Mutating a minibinder against a bacterial helix-turn-helix domain

The surface covered by the starting binder was a largely hydrophobic stretch of the target's helices and an adjoining loop, rich in aromatic and aliphatic side chains and edged with lysines. The target was a helix-turn-helix conjugative transposon-like domain-containing protein from Bacillaceae, and the binder had 84 residues. All structures, and every gain, loss or tie described here, were computed rather than measured.

Target sequence: MNDYPLLPYSVILMAVQGDSQAMDKVVNHYKGYIISLAKRKIVDENGNTALIVDDEWKRRIELKLIKAVIKFKFH

Starting binder: SRPSRRIRLFLERVKEGSGDGEEIRRSVPVRFLAELVRSGRVSADDLRRQAERAAEEAEEHGSDEAAEKALILLFAAELAEESQ

Here is the predicted structure of the unmutated complex.
Amino acid sequence: MNDYPLLPYSVILMAVQGDSQAMDKVVNHYKGYIISLAKRKIVDENGNTALIVDDEWKRRIELKLIKAVIKFKFH
Amino acid sequence: SRPSRRIRLFLERVKEGSGDGEEIRRSVPVRFLAELVRSGRVSADDLRRQAERAAEEAEEHGSDEAAEKALILLFAAELAEESQ
Repeated sequence: MNDYPLLPYSVILMAVQGDSQAMDKVVNHYKGYIISLAKRKIVDENGNTALIVDDEWKRRIELKLIKAVIKFKFH
Repeated sequence: SRPSRRIRLFLERVKEGSGDGEEIRRSVPVRFLAELVRSGRVSADDLRRQAERAAEEAEEHGSDEAAEKALILLFAAELAEESQ
């Protein structure tokens, strides 16, 4: 079986039309991937490498997804 | 609309000039659109047609936003076809 459950088509159509609740479902579907893209390595106070989620980058990534969904045309 | 060598060369130049074509290729919009193709909701050819229109808009108006859209659409079509 696939590891990726697909977004329901009805959710995608509503999100493309600008429905905010449907858009939240789309963003949530990609949440794990968005977080992985927003992680940054830093050196902590003890000299160890640590991963943190950069909230500004996460928000920018989310906005890029939202823009792509709204601008997509199924034609 | 006809595909043209000029549009293809423009897209290659945008990929080089963006400074991070690989970052765009890994982006969430590319993954979203590739998933639409894999699920049968749109075809890779549909994405390429939209990429050509976005590239034409970017060239005509000097729009960085339209250029990024074209690249996202092209990468999504490529990704969807390579994964099958």

Each variant was made from the working design, the best so far, and compared with it. Mutated residues always belong to the binder, and the residues they touch to the target.

The first variant had methionine in place of Leu47, a fourth-helix residue resting against the target's Phe72. The prediction was essentially unchanged. Methionine kept that contact, suggesting that either greasy side chain could serve.

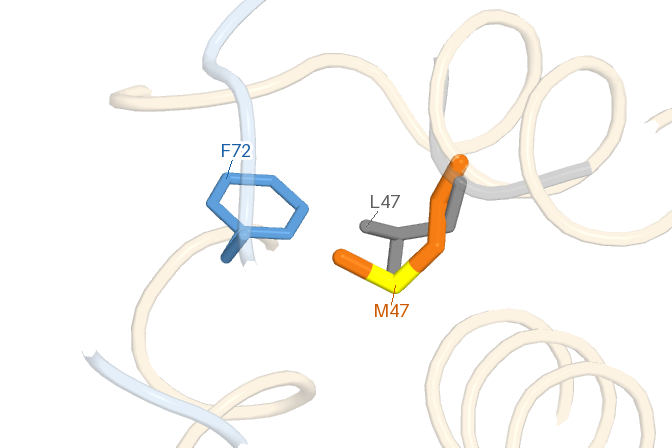
Methionine in place of Leu47 near Phe72, with the old side chain gray, the new one orange and target residues blue. The close-ups each come from a single predicted structure, whose polar contacts are dashed; the text follows the consensus of the predictions, so the two can differ.

Next came glutamine in place of Val28 and aspartate in place of Glu68. Val28, in the third helix, had nestled among Tyr30, Tyr33, Ile34, Ile61 and Leu65, while Glu68, in the fifth, formed a salt bridge with Lys64. The calculation strongly disfavored the pair and found no reliable binding arrangement. Burying a polar amide is a plausible cause, though the shorter acid may also have mattered.

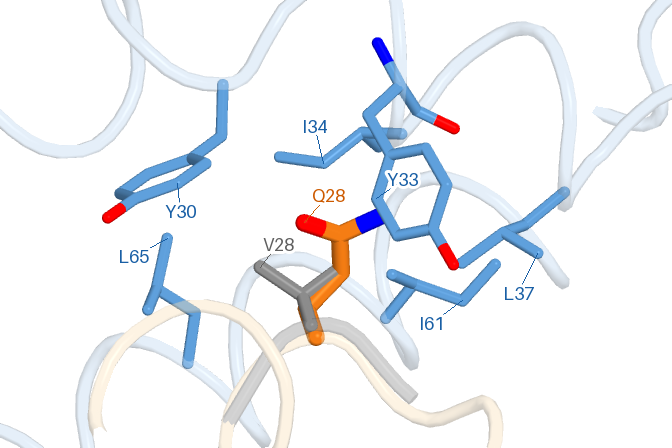
Glutamine in place of Val28, overlaid on the earlier pose near Tyr30, Tyr33, Ile34 and Leu65.

Another variant combined glutamate in place of Arg41, aspartate in place of Glu65 and alanine in place of Glu68. The loop arginine had leaned on Tyr9, and the glutamates had paired with Lys71 and Lys64, respectively. The modelled interaction got much weaker. With the binder's placement uncertain, the charge reversal could not be separated from the changes to the salt bridges.

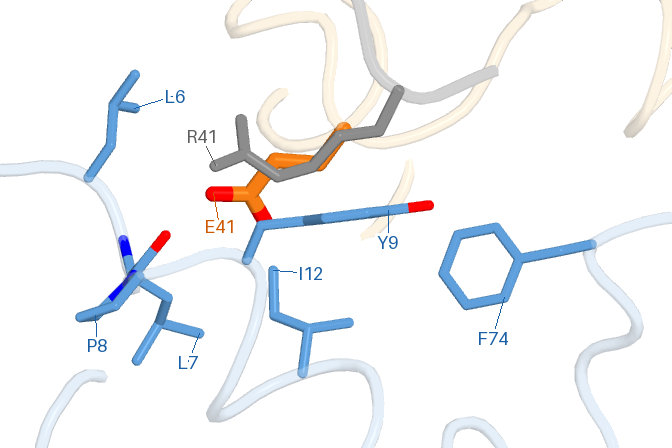
Glutamate in place of Arg41, overlaid on the earlier pose near Tyr9, Ile12 and Phe74.

Methionine in place of Phe32, leucine in place of Glu35 and isoleucine in place of Arg41 were then tried together. Phe32 had pressed against Tyr30, Leu65 and Val69, Glu35 had hydrogen bonded to His29 and Tyr30, and Arg41 had touched Tyr9. This set came out far behind in the prediction, with no dependable docking geometry. Losing an aromatic ring and a hydrogen bonding group at once may have been too costly.

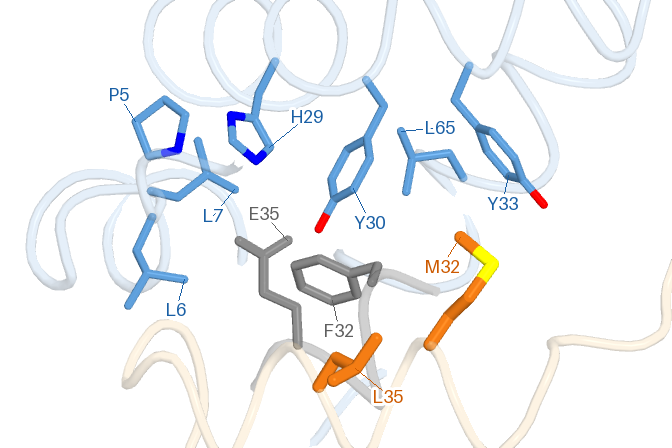
Methionine in place of Phe32 and leucine in place of Glu35, overlaid on the earlier pose near His29, Tyr30 and Leu65.

Tryptophan in place of Phe32 was tested alone, at the same contact with Tyr30, Leu65 and Val69. The calculation had no real preference. The larger ring also reached Leu7, Ile12 and Val26, while the binder's Arg31 slipped off Tyr30. There was apparently room for more bulk, but no reward for it.

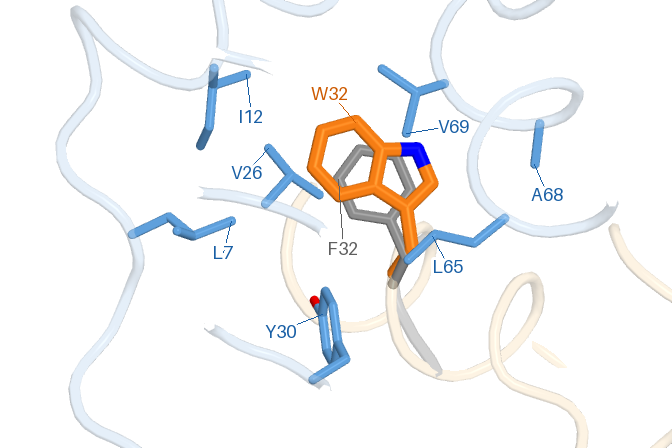
Tryptophan in place of Phe32 among Leu7, Ile12, Val26, Tyr30, Leu65 and Val69.

Aspartate in place of Glu35 shortened the acid that bonded to His29 and Tyr30. The modelled interaction got stronger, and this became the working design. Aspartate kept the Tyr30 hydrogen bond, gave up His29 and settled against Leu6, while the binder's Leu73 met Phe72. A shorter, less flexible side chain may hold that bond at lower entropic cost.

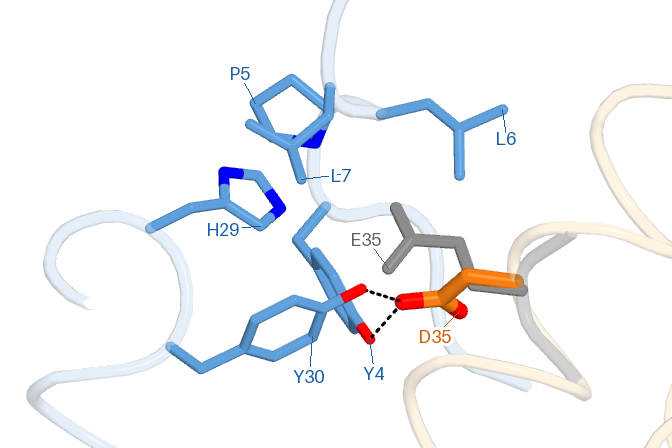
Aspartate in place of Glu35 near Leu6, His29 and Tyr30.

The following variant carried leucine in place of Arg31, which lay against Tyr30 and Tyr33, and serine in place of Glu65, the partner of Lys71. It finished level in the prediction. Leucine covered the same tyrosines and serine made no lasting contact, so neither the arginine's charge nor that salt bridge seemed essential.

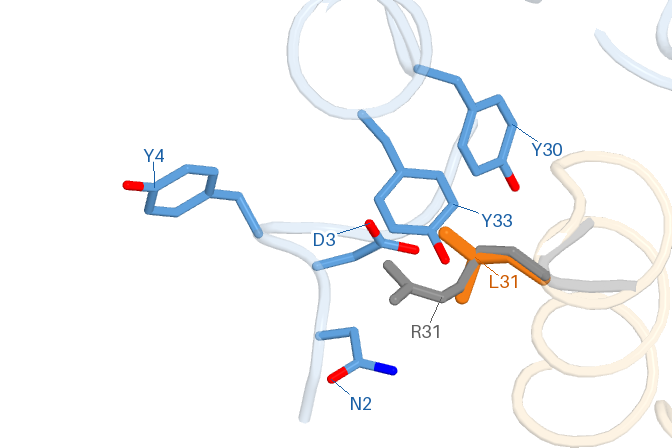
Leucine in place of Arg31 beside Tyr30 and Tyr33.

Asparagine in place of Arg38 altered a third-helix residue that touched Leu6 and hydrogen bonded to the backbone of Asn2. Predicted stability hardly moved. Asparagine held no persistent contact, and the binder's Asp35 left Leu6. Contacts with the target's presumably mobile amino terminus may be worth little.

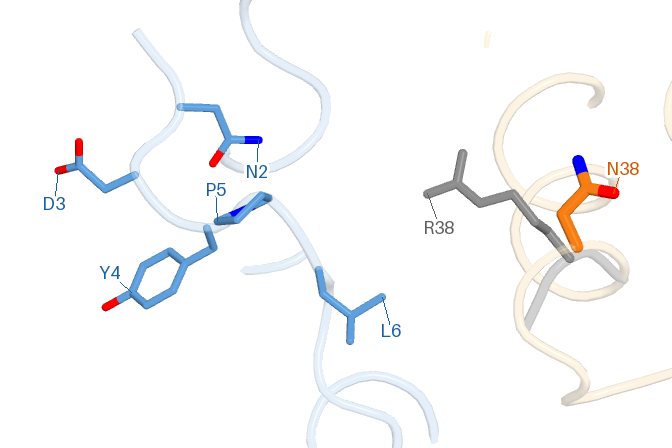
Asparagine in place of Arg38 near target residues Asn2 to Leu6.

Then came alanine in place of Arg26, glutamine in place of Glu68 and asparagine in place of Lys69. The originals had made a backbone hydrogen bond with Tyr33, a salt bridge with Lys64 and a contact with Phe72, respectively. The combination was predicted to destabilize the complex. The binder adopted another pose, with Gln68 at Leu6 and Leu7 and the other new residues disengaged. Perhaps these peripheral contacts had jointly helped orient it.

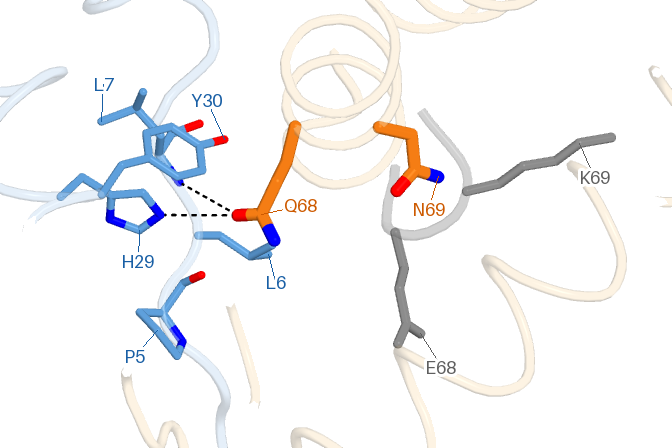
Glutamine in place of Glu68 and asparagine in place of Lys69 near Leu6, Leu7 and Tyr30, with the old binder overlaid on the new pose.

Glycine in place of Arg38 removed the side chain that reached Asn2 and Leu6. The calculation was indifferent. The same contacts vanished as with asparagine, again implying that this arginine was dispensable.

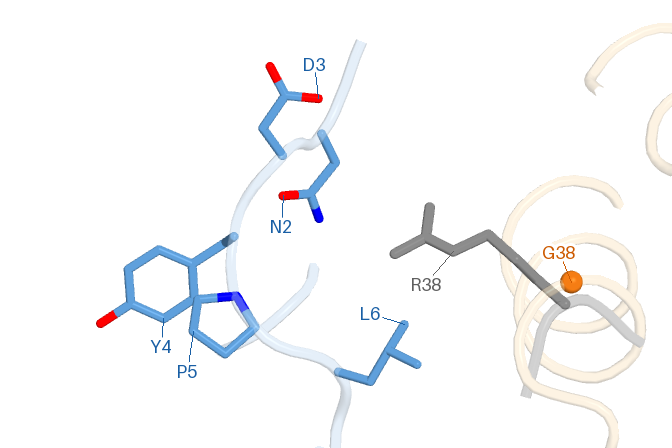
Glycine in place of Arg38 near target residues Asn2 to Leu6.

Alanine in place of Phe32, arginine in place of Asp35 and histidine in place of Arg41 arrived together. Phe32 had contacted Tyr30, Leu65, Val69 and Phe74, Asp35 had engaged Leu6 and Tyr30, and Arg41 had met Tyr9. The variant was heavily disfavored by the calculation. The binder shifted, and none of the new residues held onto the target. Removing the ring and reversing the acid's charge were both credible causes.

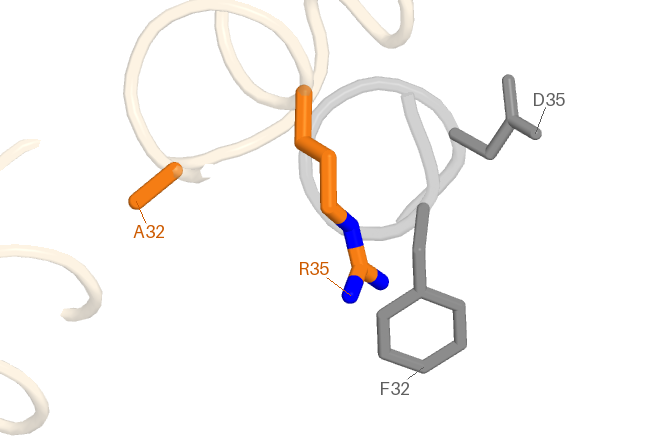
Alanine in place of Phe32 and arginine in place of Asp35, with the old binder overlaid on the new pose and no target residue near enough to draw.

Histidine in place of Arg41, at Tyr9, was next paired with lysine in place of Ile72, a fifth-helix residue touching the target's Phe72. The modelled interaction stayed about as strong. Histidine still met Tyr9, so it probably had not driven the preceding loss. Lysine made no stable contact, and the binder's Glu68 and Leu73 lost their partners at no evident net cost.

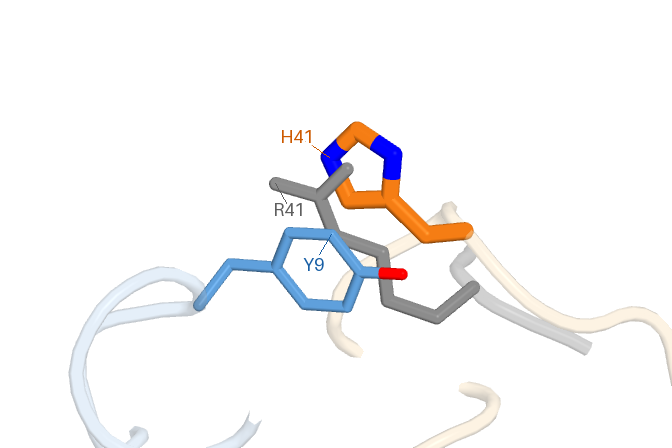
Histidine in place of Arg41 beside Tyr9.

A further variant had phenylalanine in place of Leu36, leucine in place of Val42 and lysine in place of Glu68. Leu36 had touched Ile12 and Phe74, Val42 had touched Phe74, and Glu68 had paired with Lys64. It fell far behind in the prediction, and no convincing complex emerged. Crowding around Phe74, repulsion from Lys64 or both could have been responsible.

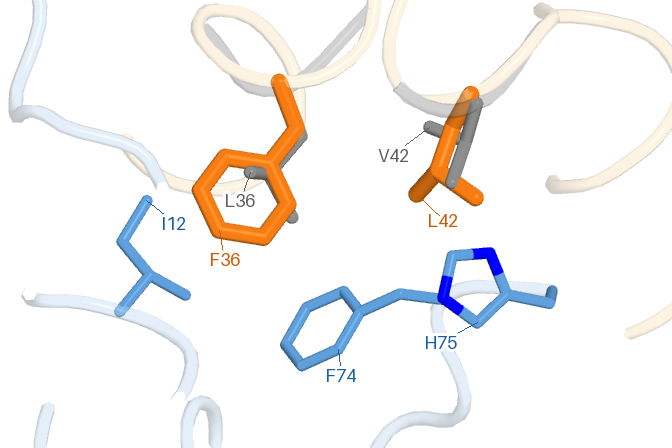
Phenylalanine in place of Leu36 and leucine in place of Val42, overlaid on the earlier pose near Ile12, Phe74 and His75.

Tyrosine in place of Arg41, at Tyr9, was combined with histidine in place of Gln50, which hydrogen bonded to the backbone of Lys73. The pair was predicted to stabilize the complex and was carried forward. Tyrosine spread across Tyr9, Ile12 and His75, with a backbone hydrogen bond to His75, while histidine kept the Lys73 bond and added packing on Phe74. The rings probably buried more hydrophobic surface, although their shares were unknown. The Lys64 salt bridge dropped out.

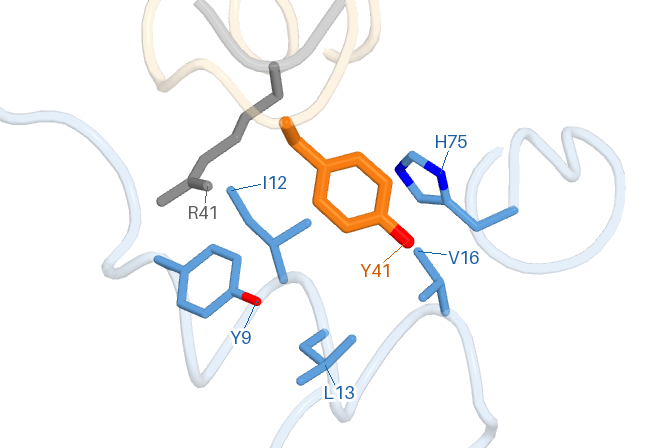
Tyrosine in place of Arg41 near Tyr9, Ile12 and His75.

Valine in place of Arg26, serine in place of Arg38 and tryptophan in place of Val42 followed. Arg26 had made its backbone bond with Tyr33, Arg38 had reached Asn2, Tyr4 and Leu6, and Val42 had rested on Phe74. The modelled interaction got weaker. In an altered pose, valine only grazed Tyr4, and serine and tryptophan had no consistent partner. Since Arg38 had been replaceable earlier, the bulky tryptophan or the loss of Arg26 seemed likelier causes.

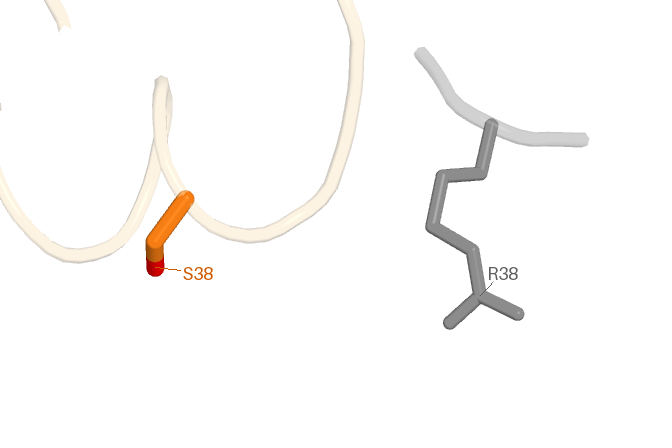
Serine in place of Arg38, with the old binder overlaid on the new pose and no target residue near enough to draw.

Phenylalanine in place of Leu33, glycine in place of Ser39 and tyrosine in place of Leu73 were introduced together. Both leucines had contacted Phe72 and Phe74, while the serine brushed Leu6 and Ile12. This variant came out ahead in the prediction and became the working design. Phe33 lay against Ala68 and Phe72, Tyr73 also met Phe72, and glycine skimmed Leu6. Aromatic packing around Phe72 may have outweighed the lost Phe74 contacts, but no mutation was tested alone.

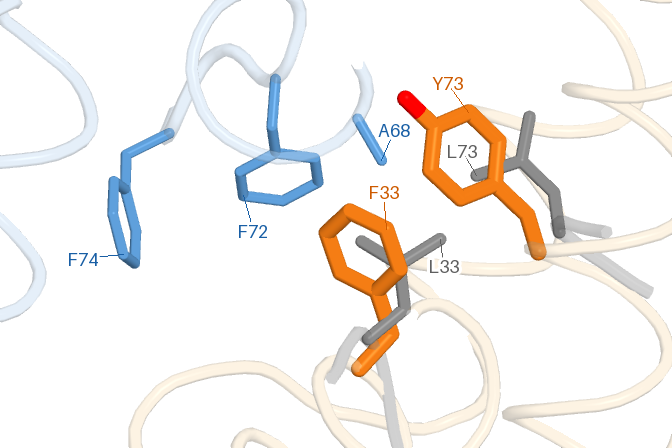
Phenylalanine in place of Leu33 and tyrosine in place of Leu73 near Ala68, Phe72 and Phe74.

That design was the best overall, carrying Phe33, Asp35, Gly39, Tyr41, His50 and Tyr73. It stood far ahead of the start in the prediction, with a confidently modelled interface.

Final binder: SRPSRRIRLFLERVKEGSGDGEEIRRSVPVRFFADLVRGGYVSADDLRRHAERAAEEAEEHGSDEAAEKALIYLFAAELAEESQ

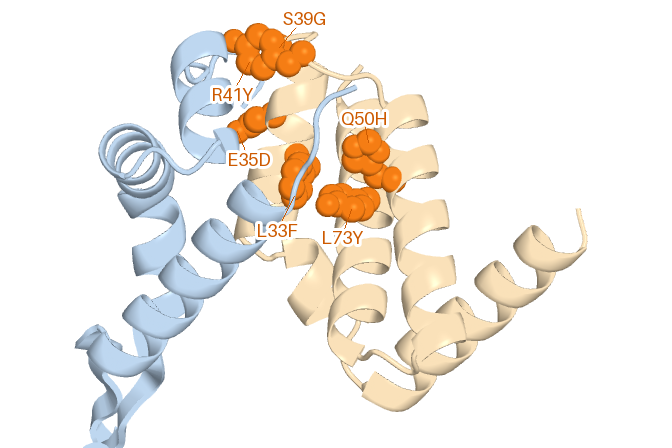
The final complex, with the target pale blue, the binder pale orange and side chains that differ from the start as orange spheres.

The predictions favor a binder whose third helix lays hydrophobic side chains along the target: Val28 against Tyr30, Tyr33, Ile34 and Leu65, a large aromatic at position 32 near Leu65 and Val69, and Leu36 on Ile12. At position 35 they prefer a short acid bonded to Tyr30. As groups, they favor Phe33 and Tyr73 around the target's Phe72, with Gly39 alongside, and Tyr41 on Tyr9 with His50 at the Lys73 backbone. Binder positions 31, 38, 47, 65 and 72 tolerated the replacements tried.

The changes to avoid are less certain, because every disfavored variant held several mutations. The predictions argue for caution with a polar residue at binder position 28, loss of the ring at 32 or the acid at 35, extra bulk at 36 or 42, and replacement of Arg26 or Glu68, even though the latter's salt bridge came and went without an evident penalty.